# Fitting a nanobody to a CAP domain, round by round

The surface this nanobody covers lies on a CAP domain-containing protein, where strands bearing aromatic and polar side chains are flanked by loops and helices. All structures and outcomes here are predictions, with no affinity measurements behind them.

Target: MNEERADHGEGQLSFDTELRDVARDHSADMAERDYFAHDDPEGNDFSDRYADAGYRCSVNGYTGGENLAQTWYDRPVETDSGTVEHDTERELADGLVDQWMNSPGHRDNLLGSQWENEGIGVYVTDDGKVYATQNFC

Starting nanobody: QVQLVESGGGLVQAGGSLRLSCAASGSILSSGFMGWYRQAPGKQRELVAAIASGGIIYYADSVKGRFTLSRDNAKNTVYLQMNSLKPEDTAVYYCNVQGPRNYWGQGTQVTVSS

Numbering runs sequentially along each chain, without an antibody scheme. Initially, the binder's CDR1 and CDR2 lie against target Gln70 and Trp72, while CDR3 meets the target's Asp34–Phe36 loop. Each round mutates the parent, meaning the best design so far.

## Round 1: CDR1

With p.Gly32Ser, the modelled interface deteriorates. Like glycine, the serine only grazes target Phe36 and Gln70. Binder Leu29 and Ser31 settle against Phe36, but binder Phe33 leaves target Tyr131 and binder Tyr37 loses its hydrogen bond to target Lys129, suggesting an unhelpful shift.

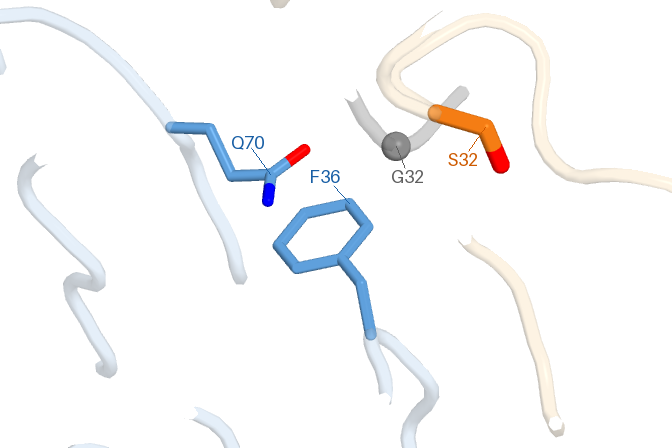
Close-up of p.Gly32Ser by target Phe36 and Gln70, with the old side chain gray, the new one orange and target residues blue. In every panel, a dashed line is a polar contact in that particular model; the text goes by what most predictions agree on, which may be fewer bonds.

## Round 2: CDR2 and CDR3

The modelled interface deteriorates sharply with p.Ala50Asn + p.Tyr58Leu + p.Gly99Ala. In the parent, Ala50 and Tyr58 rest on target Trp72, and Gly99 bonds backbone to backbone with target Phe36. The variant has no reliable placement, leaving the cause unresolved.

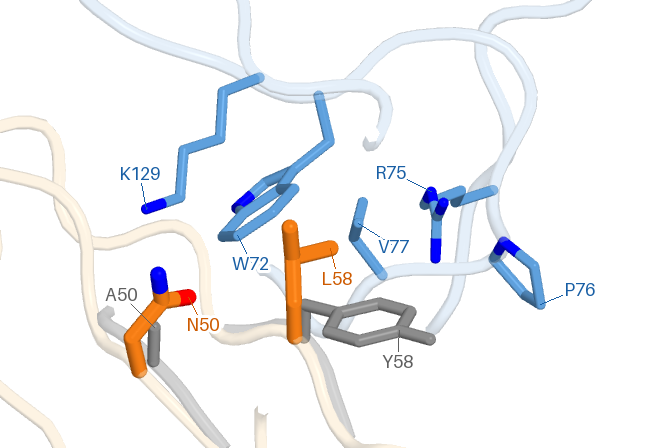
p.Tyr58Leu and p.Ala50Asn overlaid on the parent's pose, near target Trp72 and Arg75.

## Round 3: CDR2 and CDR3

Next comes p.Ile57Tyr + p.Tyr58Ile + p.Arg101Met, and the modelled interface deteriorates badly. No convincing complex emerges. Binder Ile57 and Arg101 hardly reach the target in the parent, so losing Tyr58's ring against target Trp72 is a plausible, untested explanation.

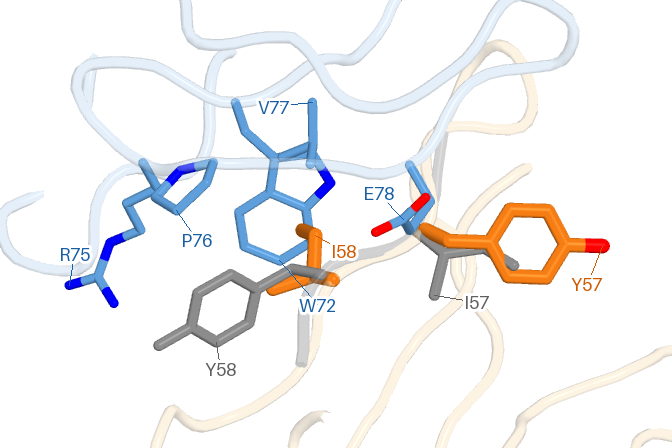
p.Tyr58Ile and p.Ile57Tyr overlaid on the parent's pose, near target Trp72 and Glu78.

## Round 4: CDR1 and CDR2

With p.Ser31Asp + p.Ser53Ile + p.Ile57Arg, the modelled interface improves. Binder Asp31, at a previously marginal position, hydrogen-bonds to target Ser103. Binder Ile53 gives up serine's bonds to target Gln70, but lies against target Phe36 and His106 and bonds through its backbone to target Gln99. Binder Arg57 pairs its backbone with that of target Glu78.

Reaching the helical residues and another loop probably helps, though no mutation can be credited alone. All three enter the parent.

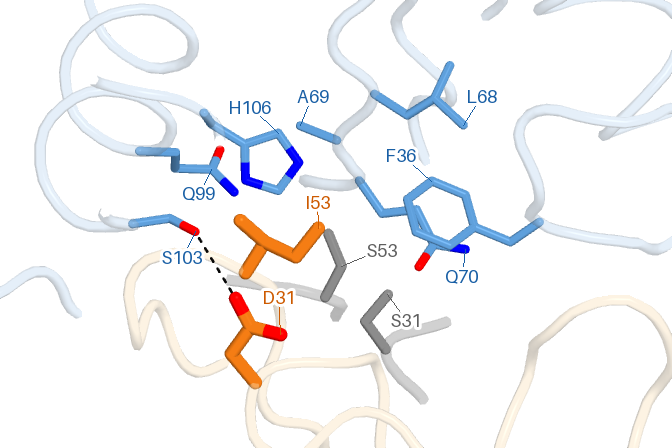
p.Ser53Ile and p.Ser31Asp among target Phe36, Gln70, Gln99, Ser103 and His106.

## Round 5: CDR2

Under p.Ala50Pro + p.Gly54Ser + p.Ile56Thr, the modelled interface deteriorates severely. Binder Pro50 scarcely reaches target Trp72, and Thr56 trades isoleucine's contacts with target Thr71 and Trp72 for Val77. Binder Ser54 meets target Asn102, while Ile53 loses its bond to target Gln99. Thinner nonpolar cover on Trp72 or a displaced loop could be responsible.

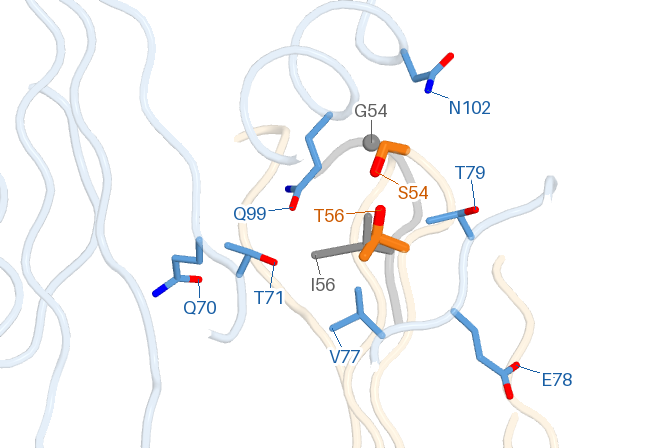
p.Ile56Thr and p.Gly54Ser near target Thr71, Val77, Gln99 and Asn102.

## Round 6: CDR2 and CDR3

The modelled interface deteriorates with p.Ile53Asn + p.Gln98Glu + p.Pro100Ala. Binder Asn53 adds hydrogen bonds but leaves target Phe36. Binder Glu98 forms a salt bridge with target Lys129, yet sits near the similarly charged Asp34 and loses glutamine's aromatic contacts. Binder Ala100 loosens from target Ala37. The polar gains apparently fail to repay the lost packing.

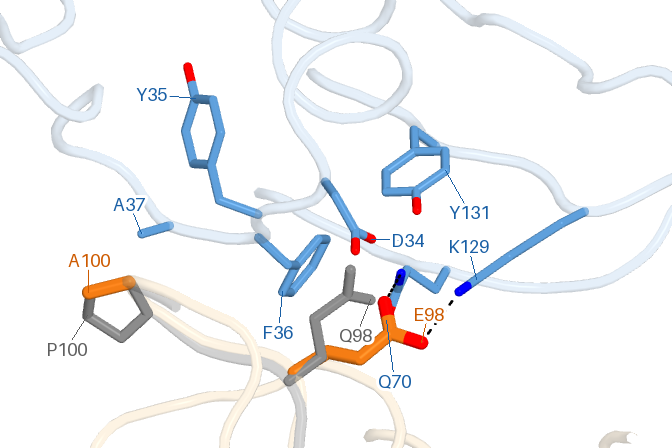
p.Gln98Glu and p.Pro100Ala near target Asp34, Phe36, Ala37 and Lys129.

## Round 7: CDR2 and CDR3

For p.Tyr58Arg + p.Gln98Val + p.Asn102Tyr, the modelled interface deteriorates steeply. There is no trustworthy pose to inspect. Valine cannot reproduce binder Gln98's hydrogen bonds, tyrosine may not match binder Asn102's fit to target Asp34, and arginine at 58 could repel target Arg75.

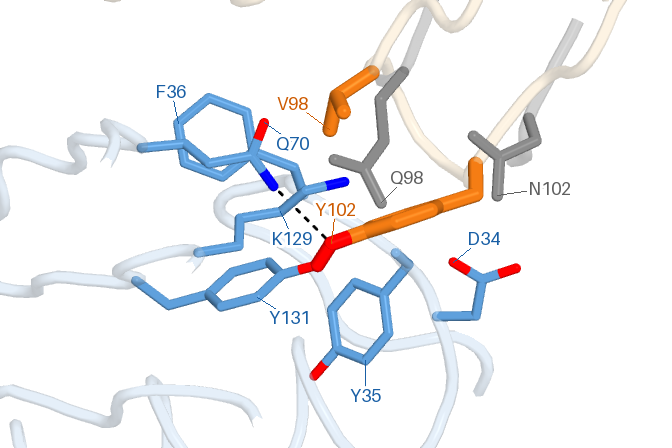
p.Gln98Val and p.Asn102Tyr near target Asp34, Gln70, Lys129 and Tyr131.

## Round 8: CDR2 and CDR3

The combination p.Ala50Met + p.Tyr59Ile + p.Pro100Leu makes the modelled interface deteriorate greatly. The parent's three residues touch target Trp72, Glu78 and Ala37, respectively. Larger side chains at 50 and 100 may crowd these spots, but the variant's position is too uncertain to tell.

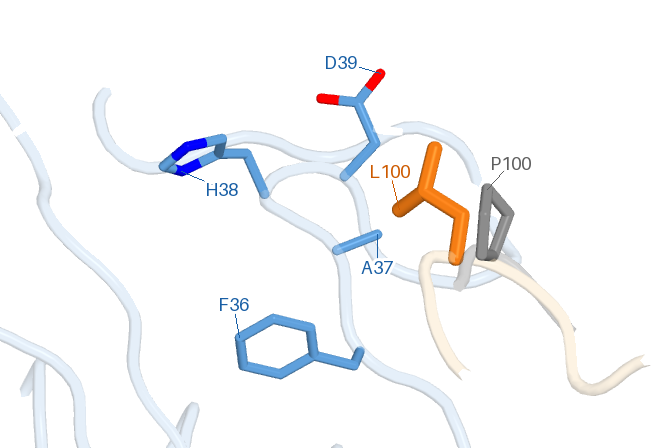
p.Pro100Leu overlaid on the parent's pose, beside target Phe36 and Ala37.

## Round 9: CDR2

With p.Tyr58Leu alone, the modelled interface deteriorates sharply. Leucine still touches target Trp72 and reaches Val77, but loses Arg75, and binder CDR3 contacts slip too. Being hydrophobic seems insufficient here: tyrosine's broad ring probably spans tryptophan and arginine better.

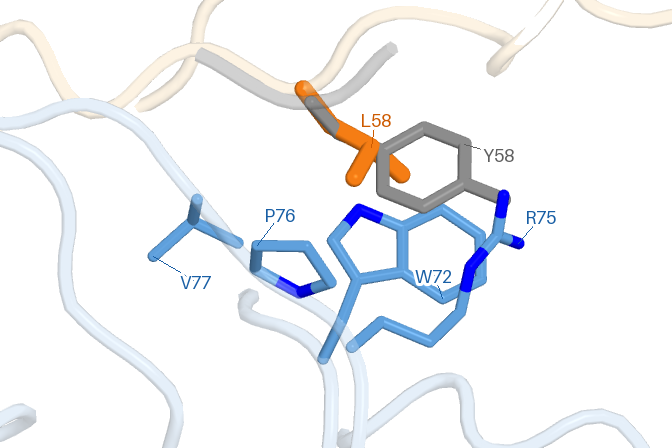
p.Tyr58Leu beside target Trp72, Arg75 and Val77.

## Round 10: CDR3

The modelled interface deteriorates with p.Gly99Ala. The backbone bond to target Phe36 disappears, and neighbouring binder Gln98 loses target Tyr131. In this parent, even a methyl group appears to disturb the loop's approach.

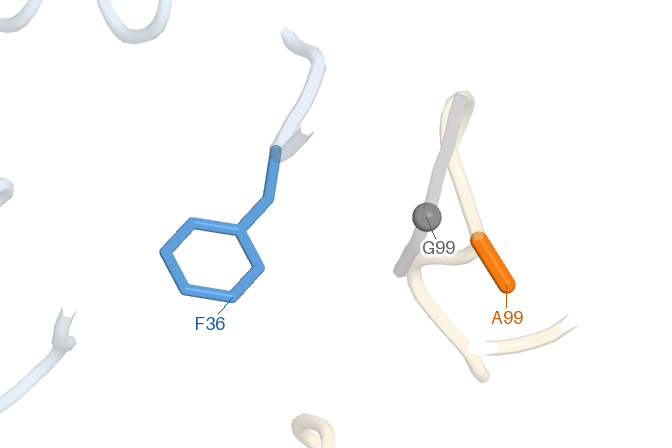
p.Gly99Ala beside target Phe36.

## Round 11: CDR3

Given p.Gly99Arg, the modelled interface deteriorates. Arginine only brushes target Phe36, whose backbone contact passes to binder Pro100. The bond to target Asp34's backbone moves from binder Asn102 to Gln98. The loop seems to accommodate arginine by adopting a less favorable alignment.

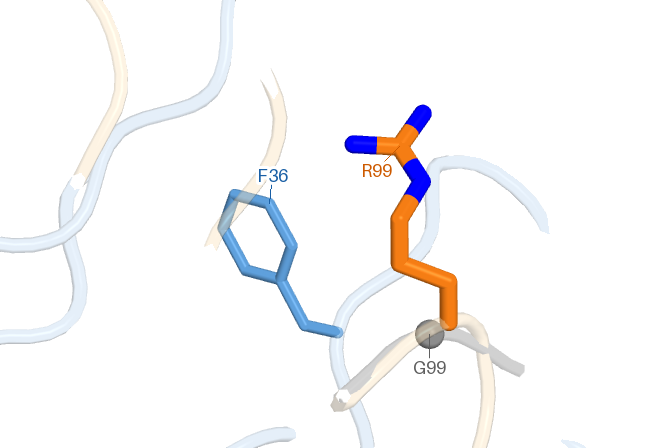
p.Gly99Arg beside target Phe36.

## Round 12: CDR2 and CDR3

With p.Tyr58Phe + p.Tyr59Gln + p.Gly99Asn, the modelled interface deteriorates heavily. No dependable pose results. Phenylalanine preserves the ring at binder position 58, but the accompanying changes opposite target Glu78 and Phe36 prevent any verdict on tyrosine's hydroxyl.

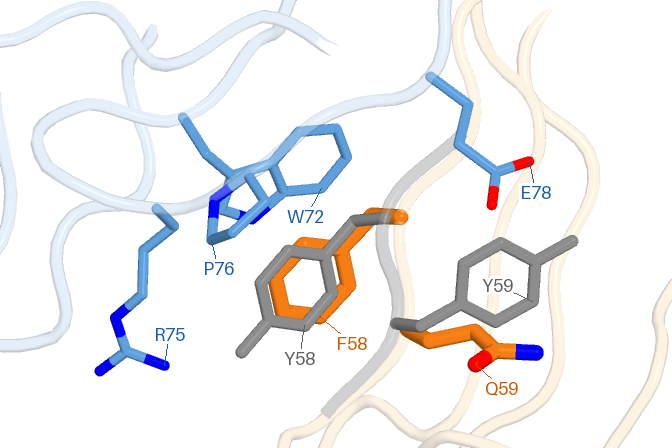
p.Tyr58Phe and p.Tyr59Gln near target Trp72, Arg75 and Glu78.

## Round 13: CDR2

The single mutation p.Gly54Arg makes the modelled interface deteriorate drastically. Binder Gly54 only skims target Gln99 and Asn102, yet the variant cannot be placed with confidence. There may be little room against the helix, or the turn may need glycine's unusual backbone freedom.

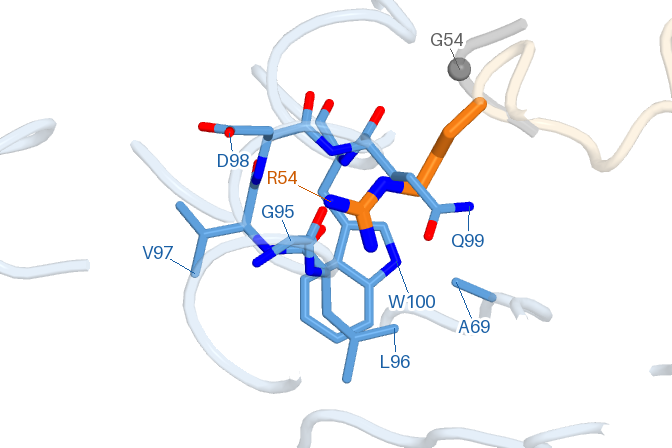
p.Gly54Arg overlaid on the parent's pose, near target Asp98, Gln99 and Trp100.

## Round 14: CDR1, CDR2 and CDR3

The modelled interface deteriorates severely under p.Asp31Glu + p.Gly54Asn + p.Gly99Ala. Its geometry is unresolved. Glutamate lengthens the side chain that bonds to target Ser103, and both glycines gain bulk. The result fits a restricted binder position 54 without isolating it.

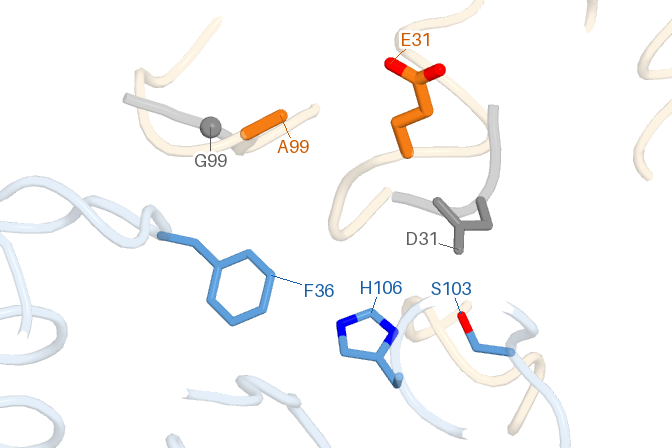
p.Asp31Glu and p.Gly99Ala overlaid on the parent's pose, near target Phe36, Ser103 and His106.

## Round 15: CDR1 and CDR3

For p.Phe33Thr + p.Gln98Glu + p.Pro100Ser, the modelled interface improves. Binder Thr33 replaces phenylalanine's packing on target Gln70 and Trp72 with a hydrogen bond to Gln70. Binder Glu98 keeps a bond to Gln70 and forms a salt bridge with target Lys129, while Ser100 makes only light contact.

Polar partners plausibly suit this glutamine and lysine. However, Glu98 also appears in round 6, so the salt bridge alone guarantees nothing. All three mutations carry forward.

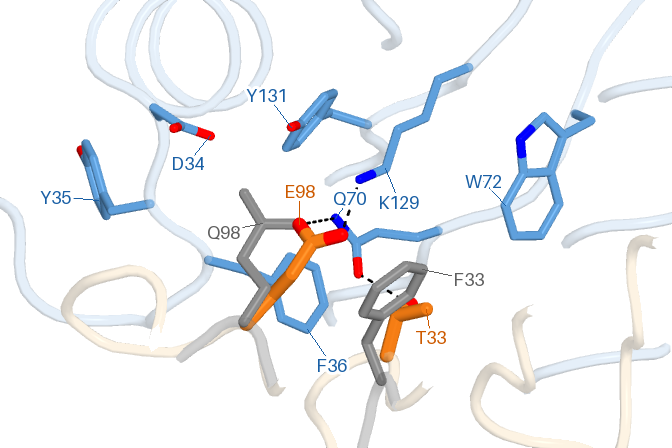
p.Gln98Glu and p.Phe33Thr among target Asp34, Gln70, Trp72 and Lys129.

## Round 16: CDR2

Adding p.Gly55Asn, the modelled interface improves. Glycine hardly reaches target Glu78 and Thr79, whereas asparagine nestles against target Asp80 and hydrogen-bonds to it. Binder Arg57 also gains a salt bridge to Asp80. An amide donor and a positive charge both complement that carboxylate, which likely explains the gain. Asn55 joins the parent.

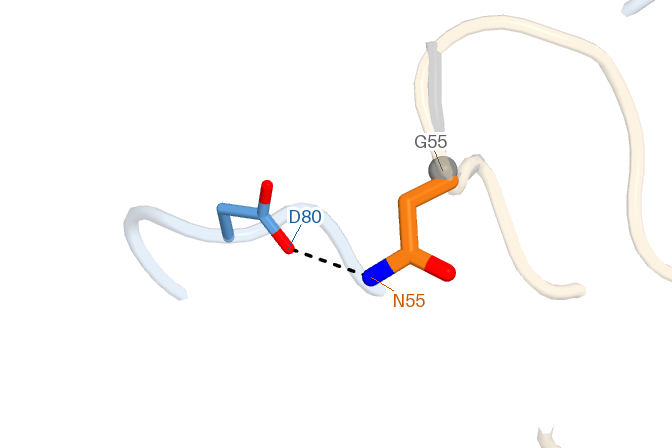
p.Gly55Asn beside target Asp80.

## Round 17: CDR3

This time p.Gly99Ala leaves the modelled interface essentially unchanged. Unlike in round 10, alanine preserves the backbone bond to target Phe36, perhaps because its binder neighbours are now Glu98 and Ser100. The parent keeps glycine.

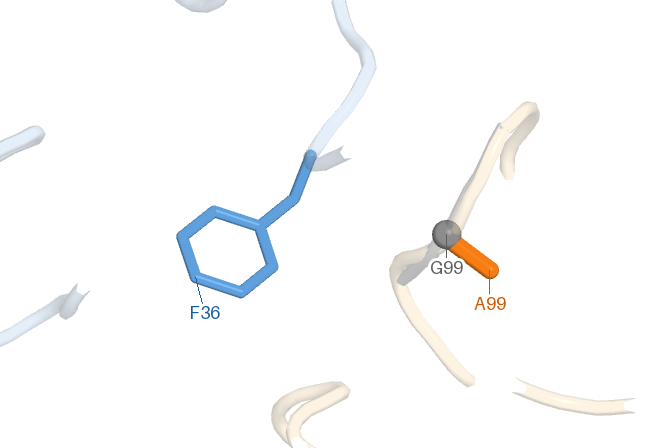
p.Gly99Ala next to target Phe36.

## Round 18: CDR2 and CDR3

With p.Ile56Asn + p.Gly99Val + p.Asn102His, the modelled interface deteriorates greatly. Binder Asn56 retains target Val77 and Gln99 but loses Thr79. Binder Val99 cedes the backbone bond with target Phe36 to Ser100, and His102 lacks asparagine's bonds to target Asp34. Both loops lose contacts, so the damage may be shared.

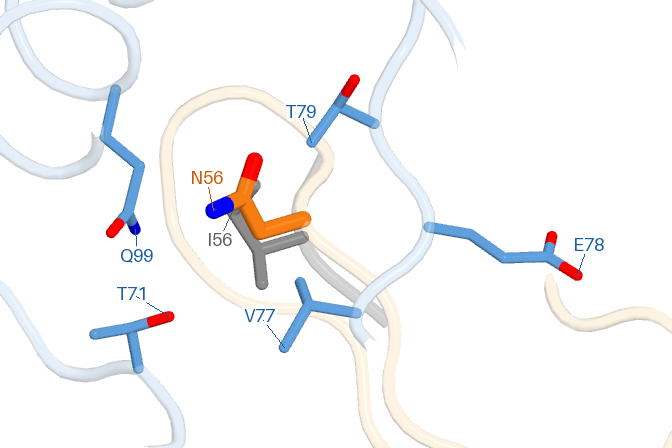
p.Ile56Asn near target Val77, Thr79 and Gln99.

## The resulting design

The best design is the round 16 parent, carrying p.Ser31Asp + p.Phe33Thr + p.Ser53Ile + p.Gly55Asn + p.Ile57Arg + p.Gln98Glu + p.Pro100Ser. Its interface is confidently modelled and predicted to be far better than the starting one.

Final nanobody: QVQLVESGGGLVQAGGSLRLSCAASGSILSDGTMGWYRQAPGKQRELVAAIAIGNIRYYADSVKGRFTLSRDNAKNTVYLQMNSLKPEDTAVYYCNVEGSRNYWGQGTQVTVSS

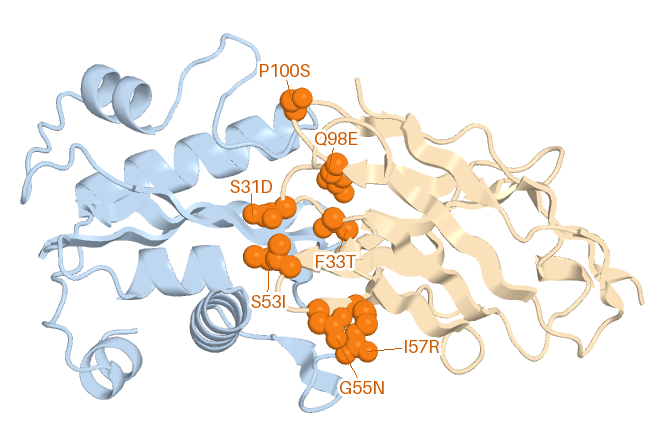
The whole final complex, with the target pale blue, the binder pale orange and changed side chains as orange spheres.

## What this target wants

The predictions favor a binder whose CDR2 carries much of the interface. Tyr58 spans target Trp72 and Arg75, supported by small Ala50 against Trp72 and Tyr59 against Glu78. Nonpolar Ile53 meets target Ala69, Gln99, Ser103 and His106, while Ile56 covers Val77 and Thr79. Binder Asn55 and Arg57 supply a donor and a positive charge for target Asp80.

Elsewhere they favor polar partners, though these are tested only in combinations: binder Asp31 for target His106, Thr33 and Glu98 for Gln70, Glu98 also for Lys129, and Asn102 for Asp34. Binder position 99 is best kept small enough to preserve its backbone bond to target Phe36: glycine, or alanine in the final setting.

They argue most clearly against replacing binder Tyr58 with leucine or putting arginine at 54 or 99. Other changes at 54, and those at 50 and 56, also fare poorly, but always alongside further mutations.